A leucine set between a run of glycines and a pair of prolines marks this site on the target, PQQ-dependent glucose dehydrogenase (the sequence may be just one domain). The binder is a nanobody.

Target: MLKYLPIAALSLFAAALTAAPASAQDAAAGAKLYASNCSACHGPDRAGMPGTFPALTDVNKRLDPKQIKEKIQKGGGLMPPFGQLSQKDVEDIAAFLKQ

Starting nanobody: QVQLQESGGGLVQAGGSLRLSCAASEHSSSIVIKGWFRQAPGKEREFVAAIKASDGSTYYADSVKGRFTISRDNAKRTQYLQMSSLKPEDTAVYYCAAFAIYYSSGYSPMLAYWGQGTQVTVSS

Predicted structure:
């Protein structure tokens, strides 16, 4: 009954606990945050409204991720600031907008 | 909750003036932007004018700058669009709008409210 005791198979699961960095962006969470915070003005398709609410389909070509985060947090012109969003929420929205 | 009702549309000759009104059913401190938009037949809805609730600053589409003026009367819960030097290309259904940011309760923290629209027709 006790002819072999292979222990080597359990050591392979120890590497599975290496988590991504704590600041990792989550574009799927960002999409949900976009729908509730941004789409009323910028549209569910990110197409905006001509003349005031700019399209966000190419925003990653115009602004880097830091600039996107600053725009969301501080607003500007007609865009209100979104100070109720955490830094993580803002990073997730920015990750969504890069797609 | 907030219902918007436009009035003051009609037929006007080119070069004429018209004042649109938009009454809100109730006051809401969550409204951050009040605005006017328009849609001509076969075209997408486009921006006309907006007023920022926090400081009263105003914004206009390039096509209406110098001819249209947005204003508000908070005591009457009413916003206005004064239109002057009207052109045939201003012919559209005009919509008032209000945009609100709500404290998160597990829903959409930002909502848009729209009126039903009022027809403006500018004849040549």
């Amino acid at each position: 009954m006790l002819k072999y005791l292979p222990i080597a198979a359990l050591s392979l699961f120890a590497a599975a606990l290496t988590a991504a960095p704590a600041s990792a962006q989550d574009a799927a969470a960002g999409a949900k945050l976009y729908a509730s915070n941004c789409s009323a003005c910028h549209g569910p398709d990110r197409a905006g409204m001509p003349g005031t609410f700019p399209a966000l389909t190419d925003v990653n070509k115009r602004l880097d991720p830091k600039q996107i985060k600053e725009k969301i947090q501080k607003g500007g012109g007609l865009m209100p600031p979104f100070g109720q969003l955490s830094q993580k929420d803002v990073e997730d929205i920015a990750a969504f907008l890069k797609q | 909750q907030v219902q918007l009702q436009e009035s003051g549309g009609g037929l006007v000759q080119a070069g004429g003036s018209l004042r649109l009104s938009c009454a809100a059913s109730e006051h809401s401190s969550s409204i951050v932007i009040k605005g006017w938009f328009r849609q001509a037949p076969g075209k997408e809805r486009e921006f006309v004018a907006a007023i920022k609730a926090s400081d009263g600053s105003t914004y206009y589409a390039d096509s209406v700058k110098g001819r249209f003026t947005i204003s508000r009367d908070n005591a009457k819960r009413t916003q206005y669009l004064q239109m002057s030097s009207l052109k045939p290309e201003d012919t559209a259904v005009y919509y008032c709008a209000a945009f609100a940011i709500y404290y998160s309760s597990g829903y959409s923290p930002m909502l848009a409210y729209w009126g039903q629209g009022t027809q403006v027709t500018v004849s040549s």

Every structure here is computed, and each change in binding reflects how a prediction model rates the interface, not a measurement. Numbering is sequential along each chain, without an antibody scheme.

The leucine is target L78, which meets the nanobody's CDR1 and CDR2. CDR3 reaches the target's helical stretch from S36 to C41, while the framework lies against the loop from M49 to F53. Each variant makes one swap in the reference, the best nanobody so far.

## Variant 1: I33L

Binder I33, in CDR1, rests against target L78. With leucine there, the nanobody is far less likely to bind, by the model, and has no reliable pose. The two side chains are isomers, so shape probably matters more than hydrophobicity.

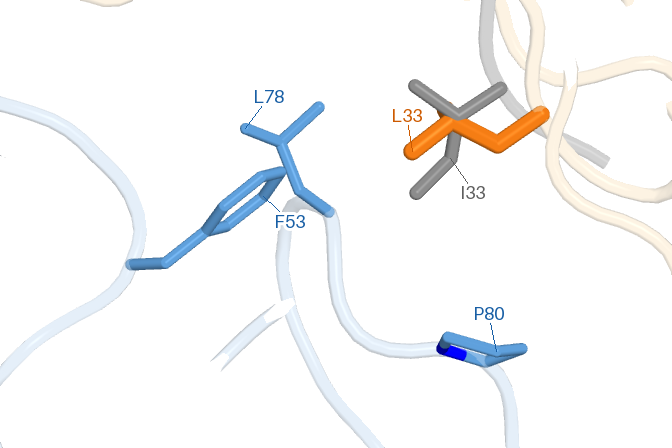
I33L beside target F53, L78 and P80, with the old side chain gray, the new one orange and target residues blue. In every panel, a dashed line is a polar contact in that particular model; the discussion ignores those that don't recur across predictions.

## Variant 2: Y107R

In CDR3, Y107 only grazes target S36. Arginine is predicted to be harmless but no help. A backbone hydrogen bond with target N37 appears, yet this peripheral position seems to care little about its side chain. The reference stays.

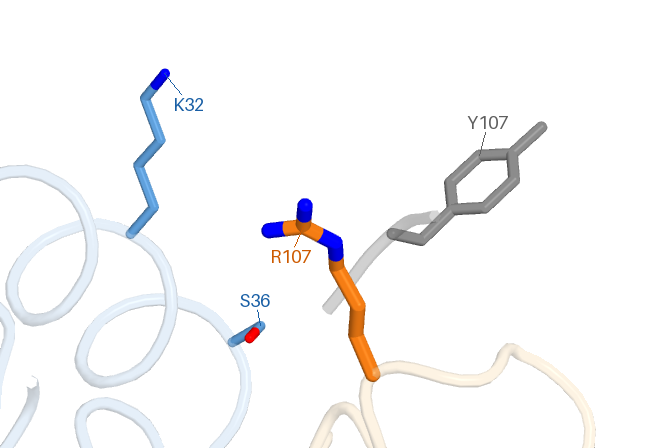
Y107R near target K32 and S36, with the old binder overlaid on the new pose.

## Variant 3: S108R

Neighbouring S108 also just brushes target S36. Here arginine is predicted to bind worse, and the model cannot place the nanobody with confidence. A residue with few contacts may still have little room to grow.

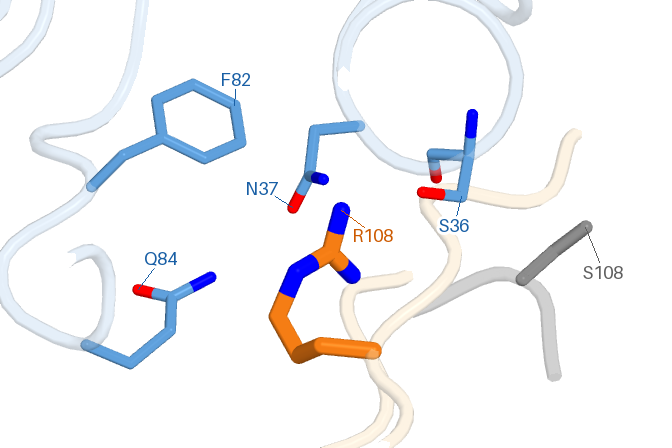
S108R near target S36, N37, F82 and Q84, overlaid on the earlier pose.

## Variant 4: F99L

The ring of CDR3's F99 lies against target C41 and F53. The leucine variant underperforms in silico and yields no dependable pose. Leucine is hydrophobic too, but perhaps lacks the broad face needed to span both residues.

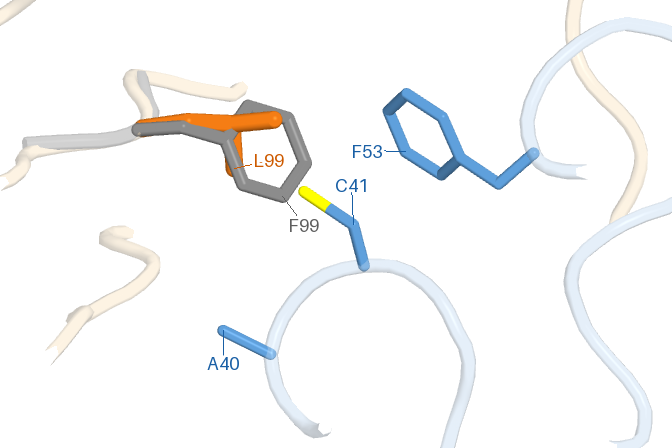
F99L with target A40, C41 and F53, overlaid on the earlier pose.

## Variant 5: P109V

P109, in CDR3, sits against target S36. With valine the modelled interface improves, and this variant becomes the reference. V109 keeps the contact, while binder S108 gains two hydrogen bonds to target N37, one involving backbone. Removing proline's ring may free the loop to settle against the helix.

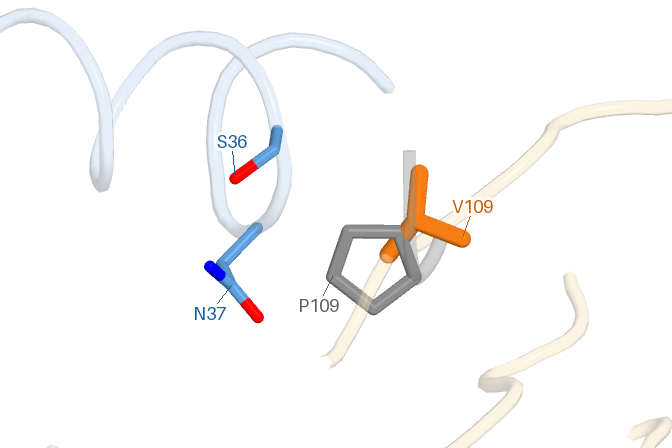
P109V beside target S36 and N37.

## Variant 6: K52L

K52, in CDR2, hydrogen-bonds to the backbone of target G77. Leucine is predicted to be harmful. It hardly reaches target G77 or L78, and a new contact between binder F47 and target L78 does not compensate. The likely cost is the lost amino group, a natural partner for a backbone carbonyl.

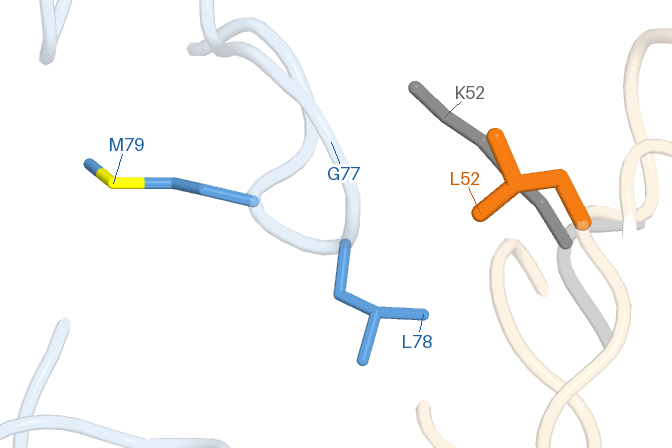
K52L near target G77, L78 and M79.

## Variant 7: I33G

This swap removes the side chain that I33 lays against target L78. The variant is predicted to bind much worse, with no trustworthy pose. Glycine probably leaves a gap and loosens CDR1. Taken with the leucine result, this suggests a need for both isoleucine's bulk and its branching near the backbone.

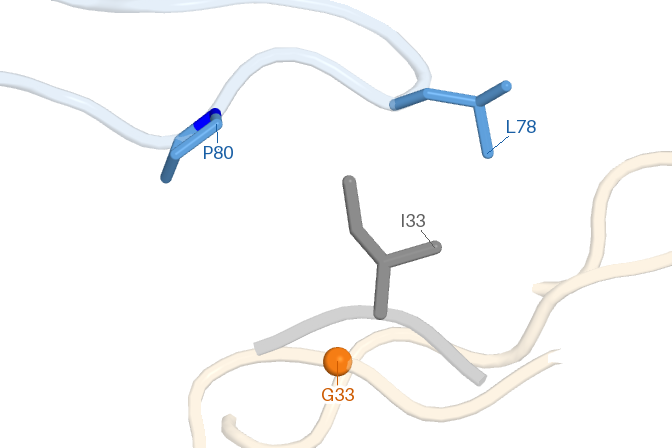
I33G beside target L78 and P80.

## Variant 8: S108K

In the reference, S108 now makes two hydrogen bonds with target N37. Lysine makes the modelled interface deteriorate sharply, leaving the pose uncertain. Like arginine, it is long and positive, and probably cannot fit where serine does.

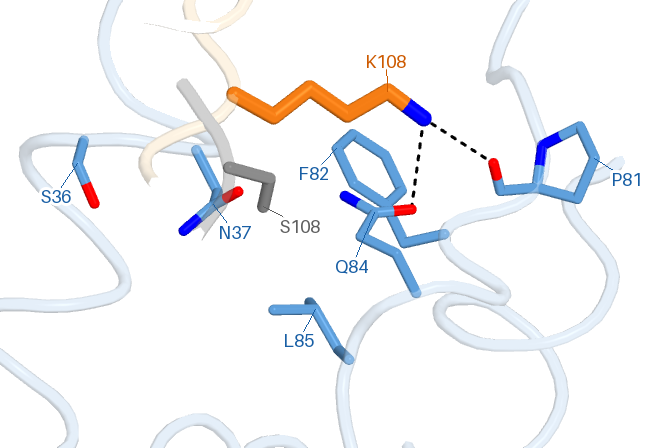
S108K among target S36, N37, F82 and Q84.

## Variant 9: Y103I

Y103, in CDR3, leans on target Q84. The isoleucine variant outperforms the reference in silico and replaces it. I103 still touches Q84, and binder S108 adds a hydrogen bond to that glutamine, though binder M110 loses contact with target A40. The smaller side chain may let Q84 approach the serine.

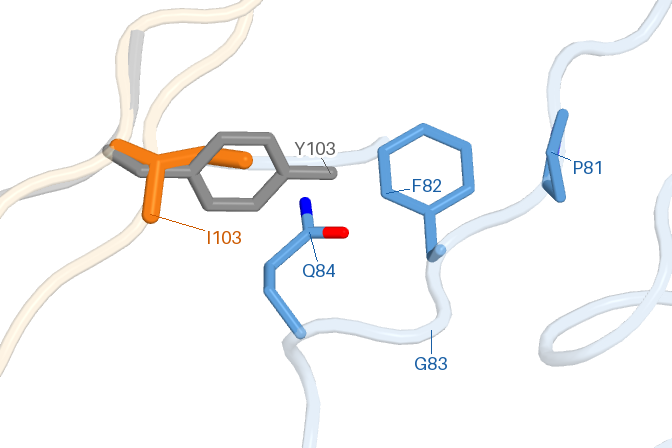
Y103I near target P81, F82 and Q84.

## Variant 10: S108L

S108 now bridges target N37 and Q84 through hydrogen bonds. Leucine is predicted to be very harmful, and no convincing pose emerges. It carries no charge, so charge alone cannot account for the losses here. Added bulk and the missing hydroxyl are likelier causes.

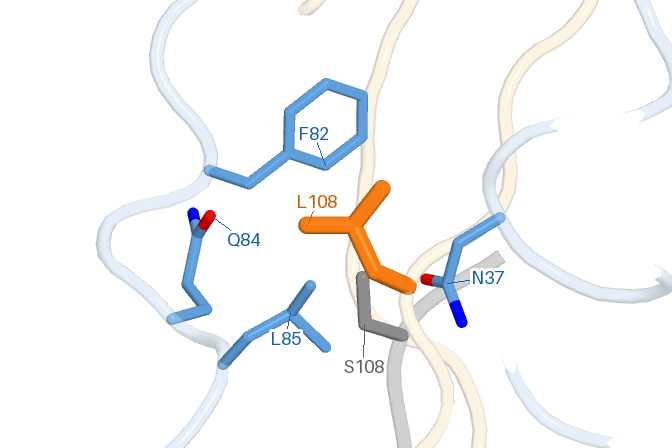
S108L among target N37, F82, Q84 and L85.

## Variant 11: I101L

CDR3's I101 contacts target P80 and F82. With leucine the nanobody is more likely to bind, by the model, so the swap is carried forward. L101 touches only F82, and binder M110 loses target C41. Elsewhere, binder F37, R45 and K52 pick up packing against target T52, M49 and G77, respectively. The benefit may come from a small reseating of the whole nanobody.

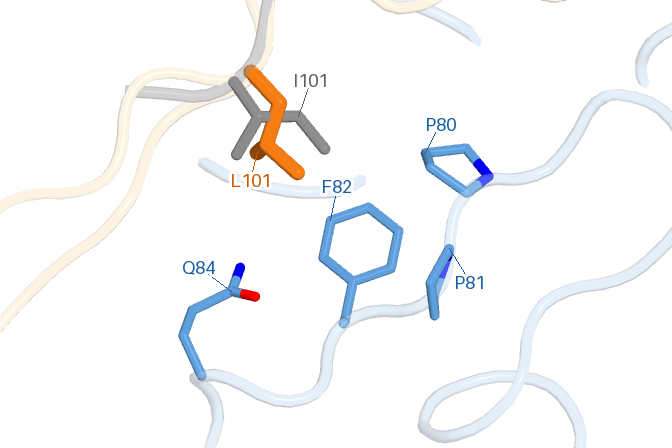
I101L beside target P80, P81 and F82.

## Variant 12: L111M

L111, in CDR3, makes only a glancing contact with target A40. Methionine leaves the modelled interface essentially unchanged and is not kept. It touches A40 just as lightly, so either hydrophobic side chain seems adequate.

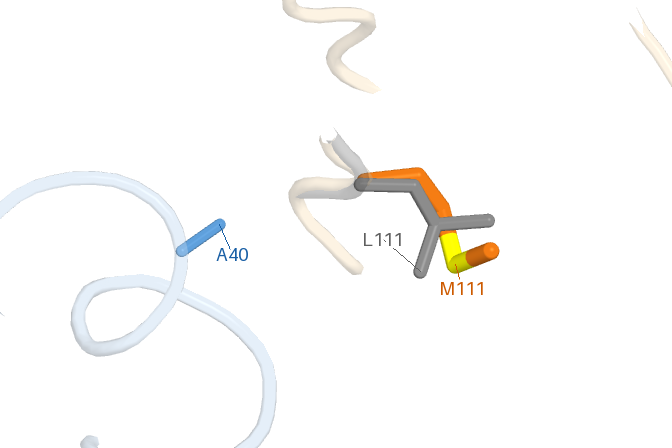
L111M near target A40.

## Variant 13: Y59W

In CDR2, Y59 covers target G77 and L78. Tryptophan is predicted to bind far worse, and the model settles on no clear pose. Its double ring may be too large to lie against this turn.

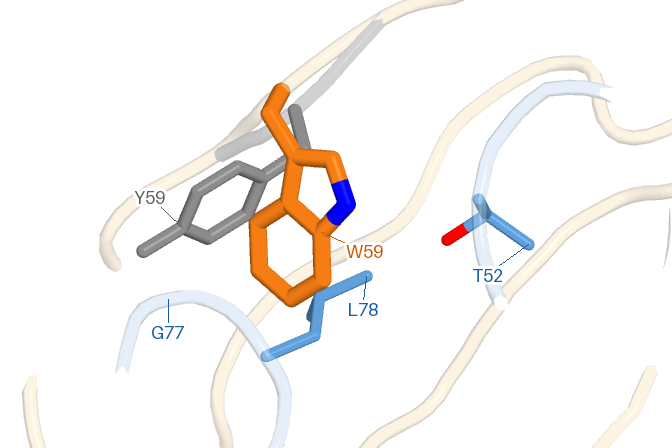
Y59W with target T52, G77 and L78, overlaid on the earlier pose.

## Variant 14: A50L

The methyl group of A50, in CDR2, touches target L78. The leucine variant underperforms badly in silico and cannot be placed reliably. A larger side chain probably takes the space that the target's own leucine needs.

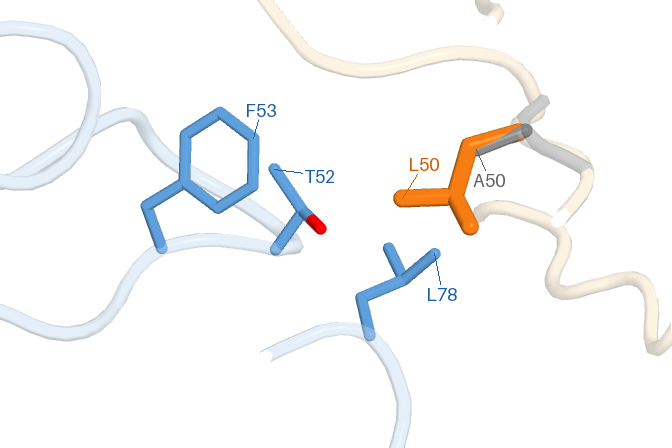
A50L with target T52, F53 and L78, overlaid on the earlier pose.

## Variant 15: F99V

Valine replaces the F99 ring that spans target C41 and F53. The modelled interface deteriorates greatly. V99 reaches only C41, binder F37 loses target T52, and binder F47 loses both target G51 and its backbone hydrogen bond to P50. As with leucine, a smaller aliphatic group seems unable to fill the ring's place.

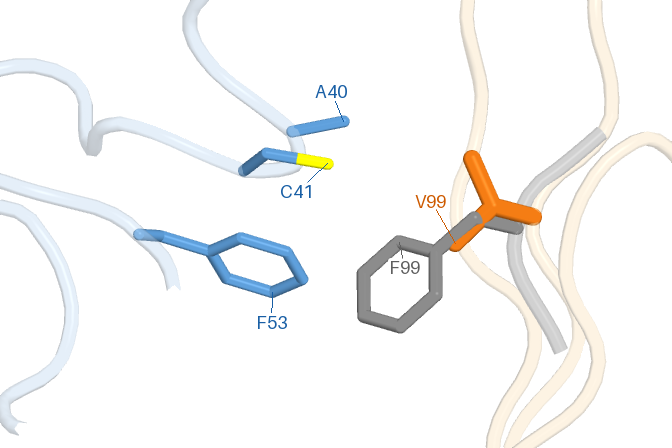
F99V beside target A40, C41 and F53.

## Variant 16: F99Y

This swap adds a hydroxyl to the same ring, between target C41 and F53. It is predicted to be neutral, so the reference keeps phenylalanine. Y99 holds both contacts and adds target A40, while framework contacts with target M49, P50 and T52 drop away. Keeping the six-membered ring appears to matter more than those losses.

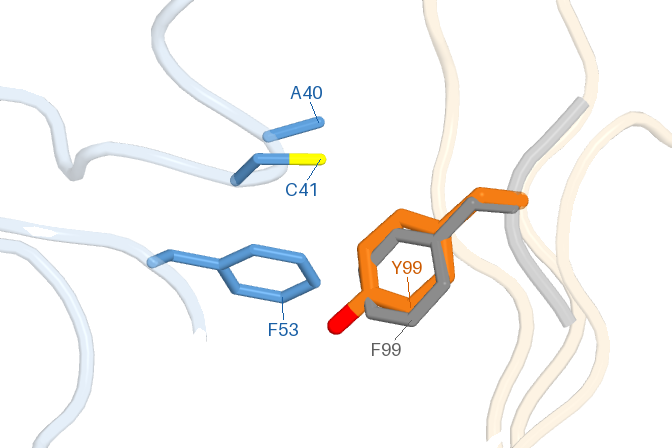
F99Y beside target A40, C41 and F53.

## Variant 17: Y59F

Phenylalanine removes the hydroxyl from Y59, which lies over target G77 and L78. The variant is about as likely to bind, by the model, and is not adopted. F59 keeps both contacts, although binder K52 no longer packs against G77. A single ring seems sufficient, with or without the hydroxyl.

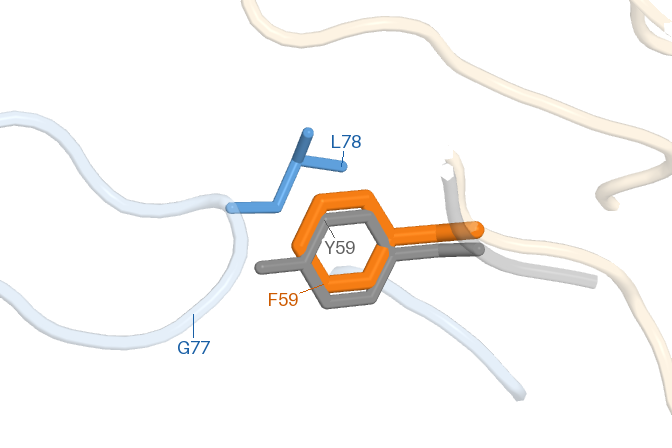
Y59F against target G77 and L78.

## Variant 18: F99H

Histidine offers target C41 and F53 a different ring in place of F99. It is predicted to bind much worse. H99 still touches both, while binder R45 and K52 lose packing on target M49 and G77. These contacts hardly explain so large a drop, but a smaller, more polar ring may suit the hydrophobic patch poorly.

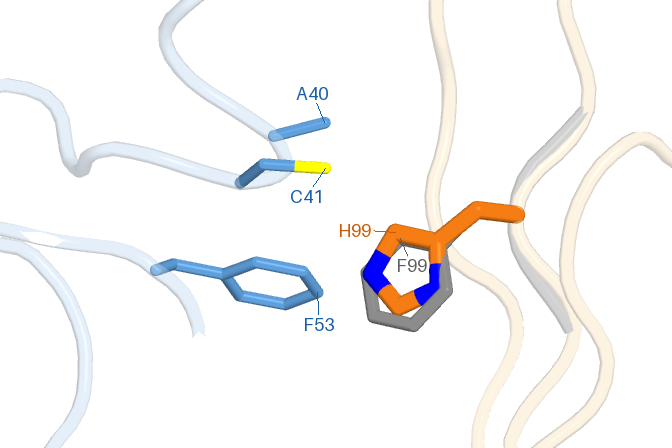
F99H beside target A40, C41 and F53.

## Variant 19: S108E

Glutamate replaces S108, the hydrogen-bonding partner of target N37 and Q84. The nanobody becomes far less likely to bind, by the model, and its pose is unresolved. Positive, hydrophobic and negative replacements all fare poorly here, and all are larger than serine, which points to limited space.

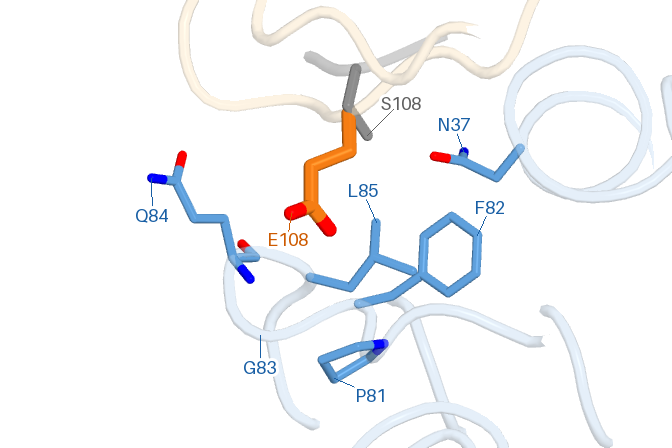
S108E among target N37, F82, Q84 and L85.

## The resulting design

The best design is variant 11, which carries I101L/Y103I/P109V, all in CDR3. It is predicted to bind far better than the starting nanobody, with a confidently modelled interface.

Final nanobody: QVQLQESGGGLVQAGGSLRLSCAASEHSSSIVIKGWFRQAPGKEREFVAAIKASDGSTYYADSVKGRFTISRDNAKRTQYLQMSSLKPEDTAVYYCAAFALYISSGYSVMLAYWGQGTQVTVSS

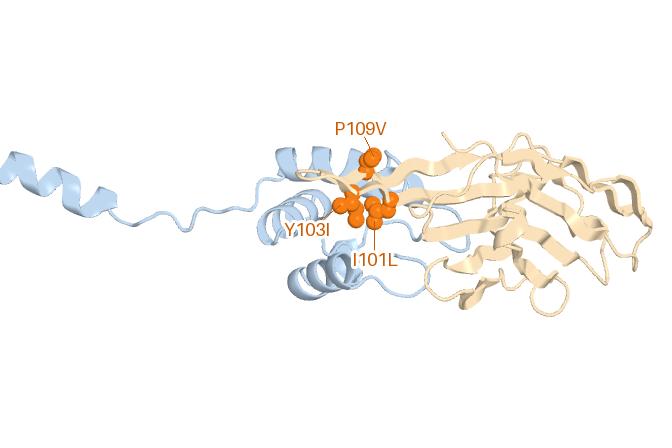
The final complex, with the target pale blue, the binder pale orange and the changed side chains as orange spheres.

## What this target wants

Around target G77 and L78, the predictions favor a close fit: isoleucine at binder position 33, a small alanine at 50, a hydrogen-bonding lysine at 52, and tyrosine or phenylalanine at 59. Against target C41 and F53, they favor phenylalanine or tyrosine at binder position 99.

Further along CDR3, they favor serine at 108 to bridge target N37 and Q84, with leucine at 101, isoleucine at 103 and valine at 109 against target F82, Q84 and S36, respectively. Binder positions 107 and 111 tolerate the swaps tried. Binder M110 and F47 make backbone hydrogen bonds with target S36 and P50, and framework F37, R45 and W114 surround target M49, but these positions are untested.

The predictions argue against extra bulk at binder positions 50, 59 and 108, leucine or glycine at 33, losing the hydrogen bond donor at 52, and smaller aliphatic side chains or histidine at 99.